The starting design was an 83-residue minibinder with four helices, modelled against a DUF427 domain-containing protein from an unclassified Rothia. All structures and outcomes here are computed, and none has been checked by experiment.

Target sequence: MRRYTVRAVASGQEIARTSDALLIEGNFYFPSHDVISEALEPARLRTLCVWKGIARYQHVIVNGERISHGAWVYPLPLPWAWFVKGRVAFDVTQGIDVVQESTQTDINSRENRG

Starting design: QASLAFRAFLDAFSSRDYGTNSRSAERRYRPIKRFVRENGITLDAVFELFREAIEEQDGDEEERELFYRRIEEQKDFLRELFQ

Computed backbone of the complex, before any changes:
């Protein structure tokens, strides 16, 4: 599994890190236990996805910055979308980056291919 | 959770290609149709899950009515998943 890290762009502050992200409709979904819970504040906004269910939004709070509605979760997804239950996705258009990390072996292999 | 079937499901939904017509959407949702058939999911169970999600969080009546209306607008699509 590839490792992904979520960072606030302005501060560089890490919000999440996992080797178990799922890519769904262009968004990476992180297990909740791999997200810094203090970085998330519940929001009132909810949206409907016809096949995943109802998303509940959260604000992202990092280093004194509040990124409004920067994350969302499906706490009660539809049965066929069971795999997203409780996972946190992040809005990369709002100064949040999701970065794929390479292993040390992988990095050395690429450098040696010169 | 069969790992090959799960990966095929995720591949079908990994991109932002939502399809812009009912035929394209129908092809995209075939893994859901298979899941419904194989697991005995009923349309009533789906509506109950939506209702639970709508009612779980504090919200005003206008917001709840909006979501119920949005789900009703998707009723034919939802029924198609059970065909």
């Amino acid at each position: 599994m590839r490792r992904y890290t979520v960072r606030a762009v302005a501060s560089g502050q890490e919000i999440a890190r996992t080797s178990d992200a799922l890519l769904i409709e262009g968004n990476f979904y992180f297990p909740s236990h791999d997200v810094i819970s203090e970085a998330l504040e519940p929001a009132r906004l909810r949206t409907l996805c016809v096949w995943k269910g109802i998303a509940r939004y959260q604000h992202v709070i990092v280093n004194g910055e509040r990124i409004s509605h920067g994350a969302w979760v499906y706490p009660l997804p539809l049965p066929w979308a069971w795999f997203v239950k409780g996972r946190v996705a992040f809005d990369v258009t709002q100064g949040i980056d999701v970065v794929q990390e390479s292993t040390q072996t992988d990095i050395n292999s690429r450098e040696n291919r010169g | 959770q069969a790992s090959l079937a799960f990966r095929a499901f995720l591949d079908a939904f990994s991109s932002r290609d939502y399809g812009t017509n009912s035929r394209s959407a129908e092809r995209r949702y075939r893994p859901i149709k298979r899941f419904v058939r194989e697991n005995g999911i009923t349309l009533d169970a789906v509506f109950e899950l939506f209702r639970e999600a709508i009612e779980e969080q504090d919200g005003d009546e206008e917001e709840r009515e909006l979501f119920y209306r949005r789900i009703e607008e998707q009723k034919d699509f939802l029924r198609e998943l059970f065909q």

The binder's first two helices gathered around the target's W51 and W80, with W82 and F83 beside its N-terminal end. Its third and fourth helices covered the target's L48, V50, I54 and L76 to P79. Salt bridges joined binder R28 to target E25, and binder E63 to target R46.

## Trial 1: F9L

In the binder's first helix, F9 lay against the target's W80 and F83. With leucine there, predicted binding was improved, and the variant became the current lead. L9 kept both partners, while binder F6 now reached W80 too. The smaller side chain may have let its neighbours settle around these rings.

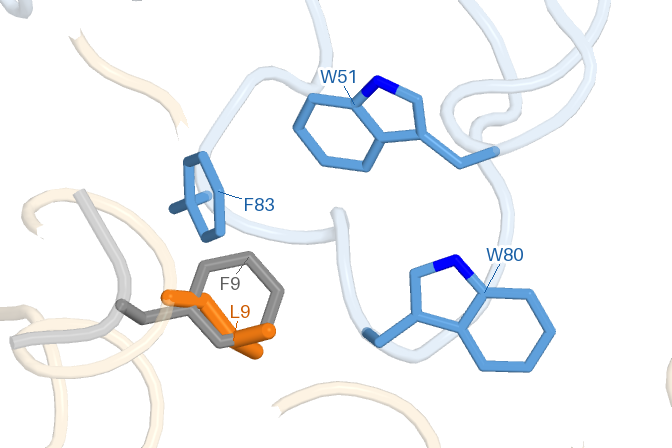
F9L near target W51, W80 and F83, with the old side chain gray, the new one orange and target residues blue. Throughout, dashed lines are the polar contacts of just the one model drawn; the description keeps to bonds found in a majority of the models.

## Trial 2: F13Y+S14D+L81I

Binder F13 touched target W51 and made a backbone hydrogen bond with E25, S14 met target L23 and G26, and binder L81 rested on W80. The variant was expected to be a much weaker binder and was dropped. Y13 lost the hydrogen bond, D14 only grazed L23, and I81 left W80. Aspartate near the acidic E25 may have been unfavourable, though any of the replacements could have contributed.

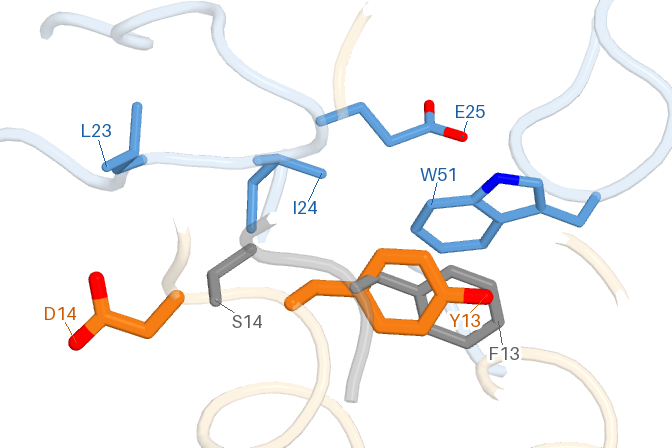
F13Y and S14D beside target L23, I24, E25 and W51.

## Trial 3: F6Y+F13W+F35V

These binder phenylalanines all met target rings: F6 touched W80, W82 and F83, F13 touched W51, and F35 touched P79 and W80. Replacing them was predicted to impair binding severely, so the current lead stayed. W13 kept its contacts and added packing on E25. Y6 hydrogen-bonded to the P79 backbone but lost W82, and V35 lost P79. The thinner nonpolar cover probably outweighed the gains.

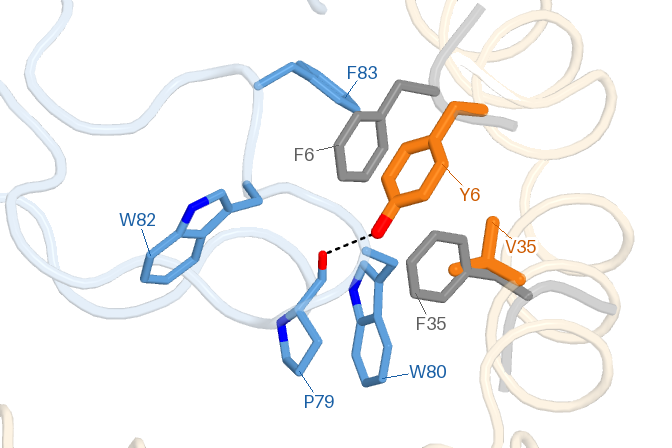
F6Y and F35V with target P79, W80, W82 and F83.

## Trial 4: F6L

Here only F6 changed, in the binder's opening loop against target W80, W82 and F83. Predicted binding was reduced, and leucine was not kept. L6 touched F83 alone, suggesting that giving up the tryptophans carried a cost.

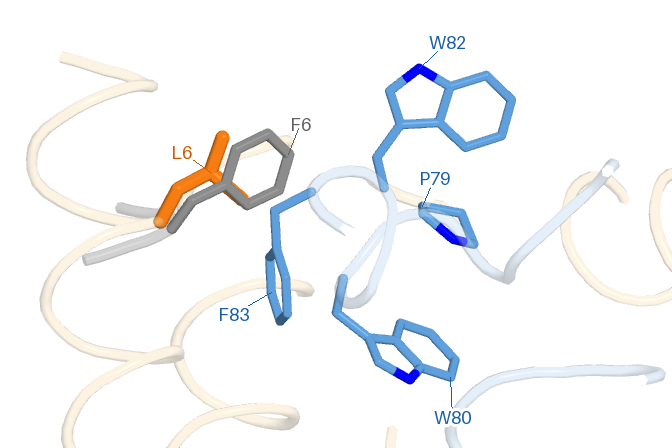
F6L alongside target P79, W80, W82 and F83.

## Trial 5: Q74H

Q74, in the binder's fourth helix, leaned on target V50. Histidine left predicted binding essentially unchanged and was not adopted. H74 made the same contact, so either polar side chain apparently served.

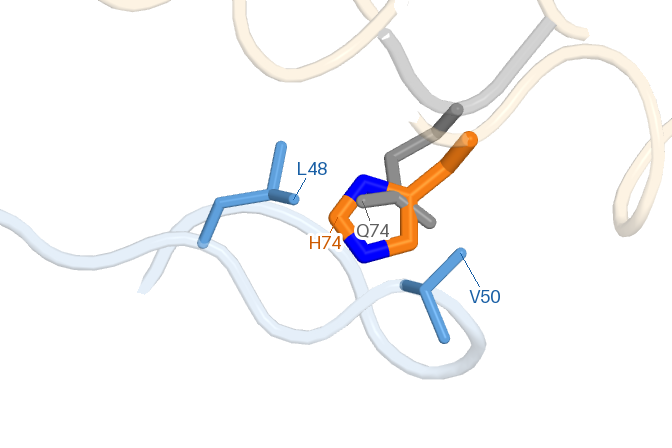
Q74H next to target L48 and V50.

## Trial 6: L10I+R16P+I41V

Binder L10 contacted target L22, I24 and F83, R16 hydrogen-bonded to the backbone of G26, and I41 touched P79. Predicted binding was sharply reduced, and the variant was discarded. It could not be placed reliably on the target, leaving its contacts unknown. Proline cannot reproduce arginine's hydrogen bonding and may have distorted the loop, but it was not tested alone.

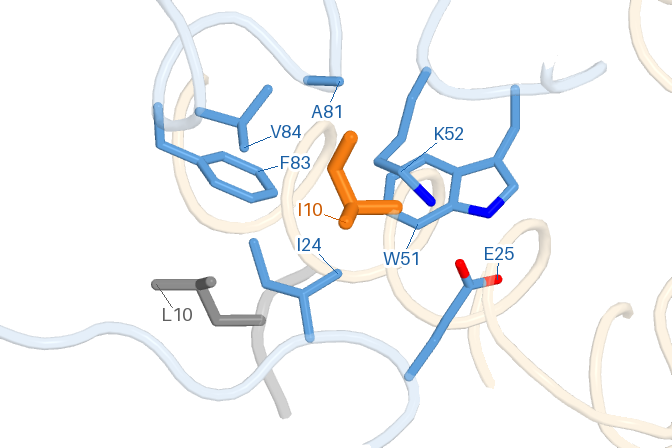
L10I, laid onto the earlier design's pose, near target I24, W51 and F83.

## Trial 7: L78I

The binder's L78, in the fourth helix, only brushed target V50. Isoleucine was predicted to destabilize the complex greatly and was rejected. I78 made the same faint contact, yet binder L49, E52 and A53 all lost target L76. The local contact does not explain this; position 78 may help set how the binder's helices fit together.

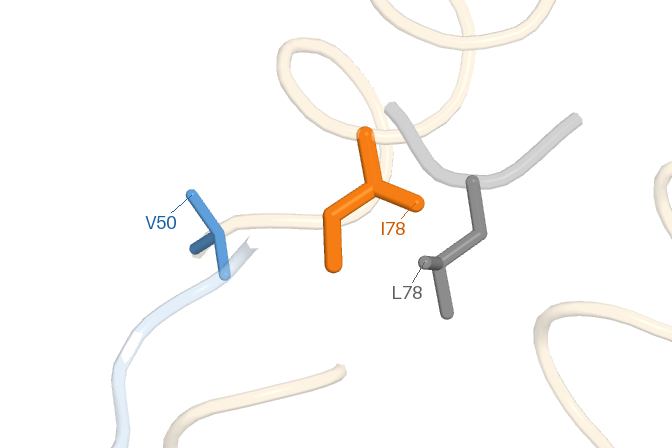
L78I beside target V50.

## Trial 8: F6V+R16K+E63K

Binder F6 sat on target W80, W82 and F83, R16 bonded to G26, and E63 paired with R46. The result was expected to be a far weaker binder, and the current lead remained. No dependable binding pose emerged. Lysine at 63 would put a positive charge beside R46, a plausible penalty that cannot be separated from the other replacements.

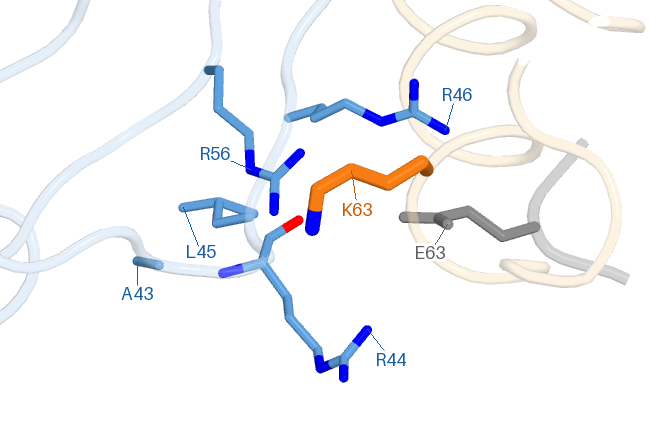
E63K, laid onto the earlier design's pose, near target R44, R46 and R56.

## Trial 9: L10I+Y29K+R34K

Binder L10 touched target L22, I24 and F83, Y29 lay on W51, and R34 had no lasting target contact. Together the replacements were predicted to stabilize the complex, and all were carried into the current lead.

I10 retained only F83, K29 still lay on W51, and K34 remained unengaged. Binder F13 gained target I24, K52 and W80, while F6 lost W80. A better-seated F13 may explain the improvement, although no single replacement can be credited. The result also suggests that trial 6 owed its decline more to R16P or I41V than to L10I.

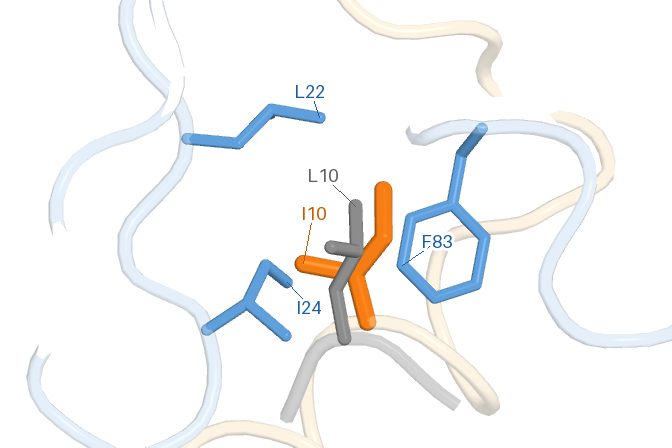
L10I with target L22, I24 and F83.

## Trial 10: F6E+R70E+Q74H

Binder F6 now touched target W82 and F83, while R70 rested on L48 and Q74 on V50. Predicted binding was about the same, so nothing was carried forward. E6 kept W82, and E70 and H74 kept their predecessors' partners. Binder F35 gained W82 and binder E56 paired with target R56, perhaps offsetting lost contacts with F83 and L76.

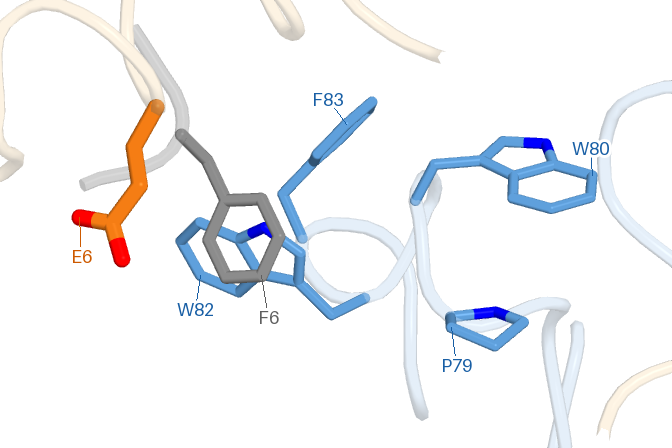
F6E near target P79, W80, W82 and F83.

## Trial 11: Q1M+V36K+L49F

Binder Q1 made a backbone hydrogen bond to target D20, V36 touched W80, and L49 spanned L76, P79 and W82. This combination was predicted to impair binding and was set aside. M1 made no stable contact, K36 hardly reached W80, and F49 lost L76. Binder F13 also lost K52 and W80. A charge at 36 or extra bulk at 49 may have disturbed the nonpolar fit.

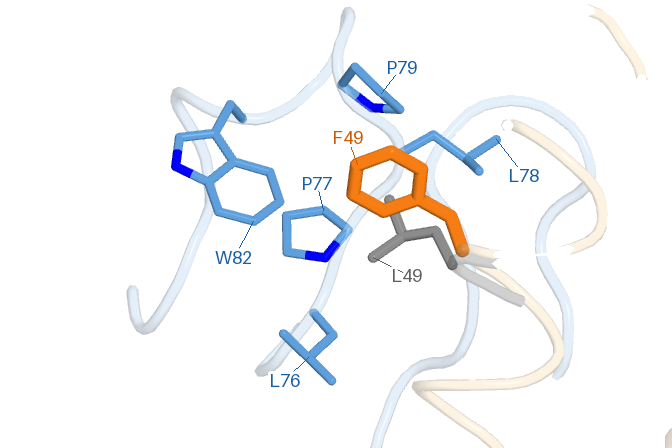
L49F against target L76, P79 and W82.

## Trial 12: F35M+E63L+Q74N

Binder F35 covered target P79 and W80, E63 formed the salt bridge with R46, and Q74 touched V50. Predicted binding fell steeply, and the current lead was retained. The variant's position on the target was too uncertain to assign contacts. Leucine cannot form a salt bridge and methionine lacks a flat ring, so either could have mattered.

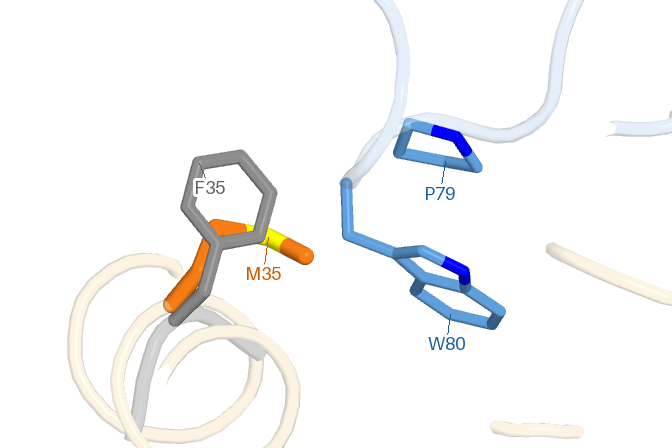
F35M, laid onto the earlier design's pose, beside target P79 and W80.

## Trial 13: F50V+I54M+Q57D

Binder F50 reached target L48, G53, I54 and L78. The binder's own I54 met target I54 and made a backbone hydrogen bond to R46, which Q57 also touched. The variant was predicted to destabilize the complex substantially and was not kept.

V50 barely reached target L78, and M54 lost the hydrogen bond, while D57 gained salt bridges to R46 and R56. The new charge pairs apparently could not compensate for lost packing, most visibly at position 50.

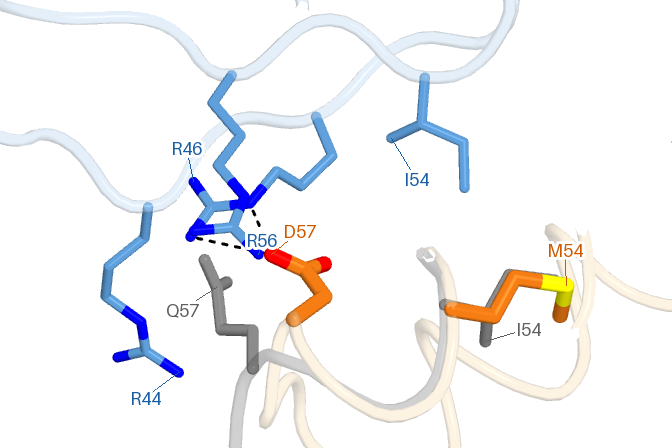
Q57D and I54M near target R44, R46, I54 and R56.

## Trial 14: I41L+F67L+F77A

Binder I41 touched target P79, F67 stretched across R46, T47, L48 and I54, and F77 met V50 and W51. The variant was expected to be a weaker binder, leaving the current lead in place. L41 held P79, but L67 kept only R46 and A77 lost touch with the target. Removing those rings probably left the fourth helix covering too little surface.

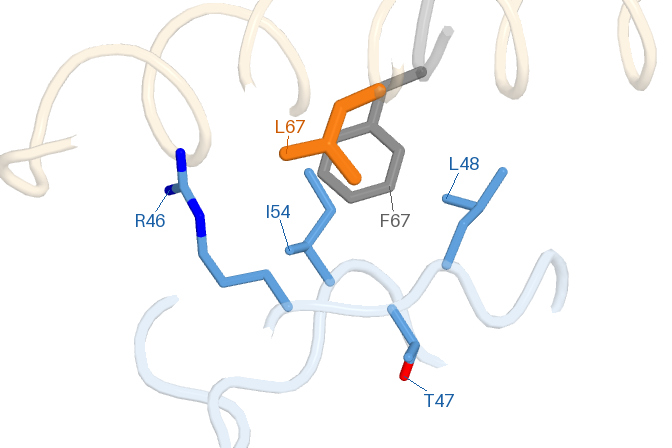
F67L with target R46, T47, L48 and I54.

## Trial 15: L78F

Binder L78 made only glancing contact with target V50. With phenylalanine, predicted binding was reduced, and leucine stayed. F78 did press against V50, but binder F13 lost K52, R16 lost its packing on G26, and Y18 lost a backbone hydrogen bond to W51. As with isoleucine, a different shape here seems to have shifted contacts elsewhere.

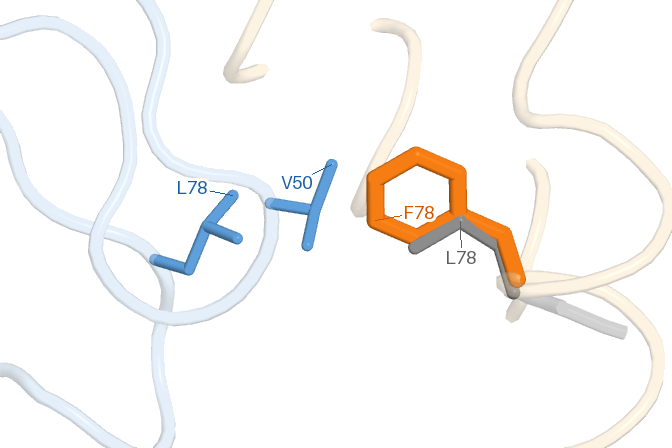
L78F near target V50 and L78.

## Trial 16: F6E

Binder F6, against target W82 and F83, was replaced on its own. Predicted binding was effectively unchanged, and phenylalanine was retained. E6 kept W82, which binder F35 also reached. A ring therefore seemed dispensable here. Contact with W82, which L6 had lost, may matter more, though leucine was tested on an earlier design.

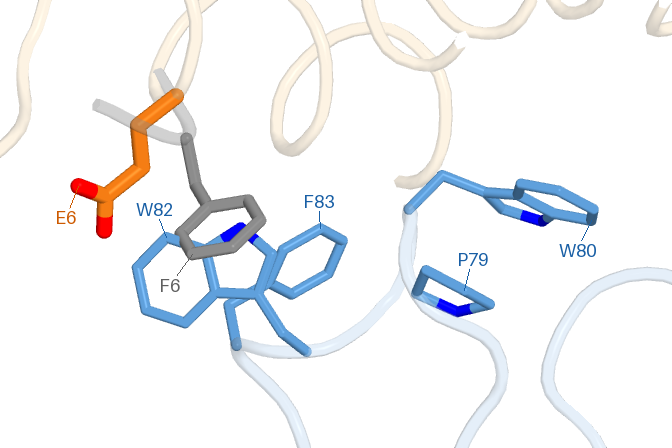
F6E beside target P79, W80, W82 and F83.

## What this target wants

The best design carried F9L+L10I+Y29K+R34K, and its predicted binding was greatly improved over the start, with a confidently modelled interface.

Final design: QASLAFRALIDAFSSRDYGTNSRSAERRKRPIKKFVRENGITLDAVFELFREAIEEQDGDEEERELFYRRIEEQKDFLRELFQ

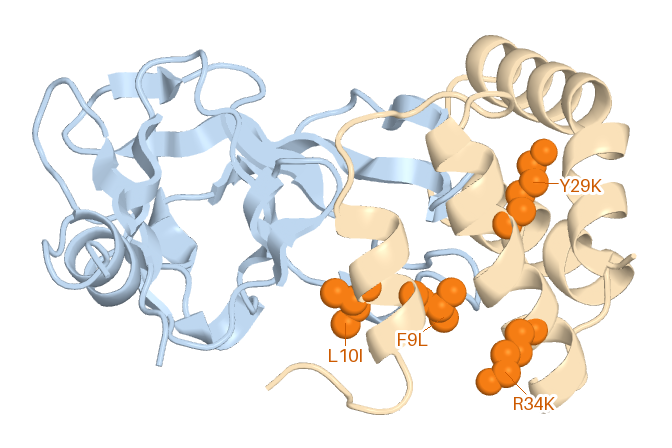
The final complex, with the target pale blue, the binder pale orange and side chains that differ from the start as orange spheres.

The predictions favor broad nonpolar cover of the target's W51, P79, W80 and F83. On the binder, that means leucine at 9, aromatic rings at 13 and 35, and aliphatic side chains at 10, 32, 36, 41, 49 and 81. They also favor keeping binder F50, F67 and F77 over the target's L48, V50 and I54, and leucine at binder position 78 despite its slight contact.

Around the edge, the favored design pairs binder R28 with target E25 and E63 with R46, while R16 bonds to the G26 backbone. Binder position 6 tolerated glutamate but not leucine, and 74 tolerated histidine.

The predictions argue against shrinking the central phenylalanines, removing the acid at 63, putting proline at 16 or trading packing for extra salt bridges. These cautions come from combined replacements, so they are less certain than the evidence at positions 6, 9, 74 and 78.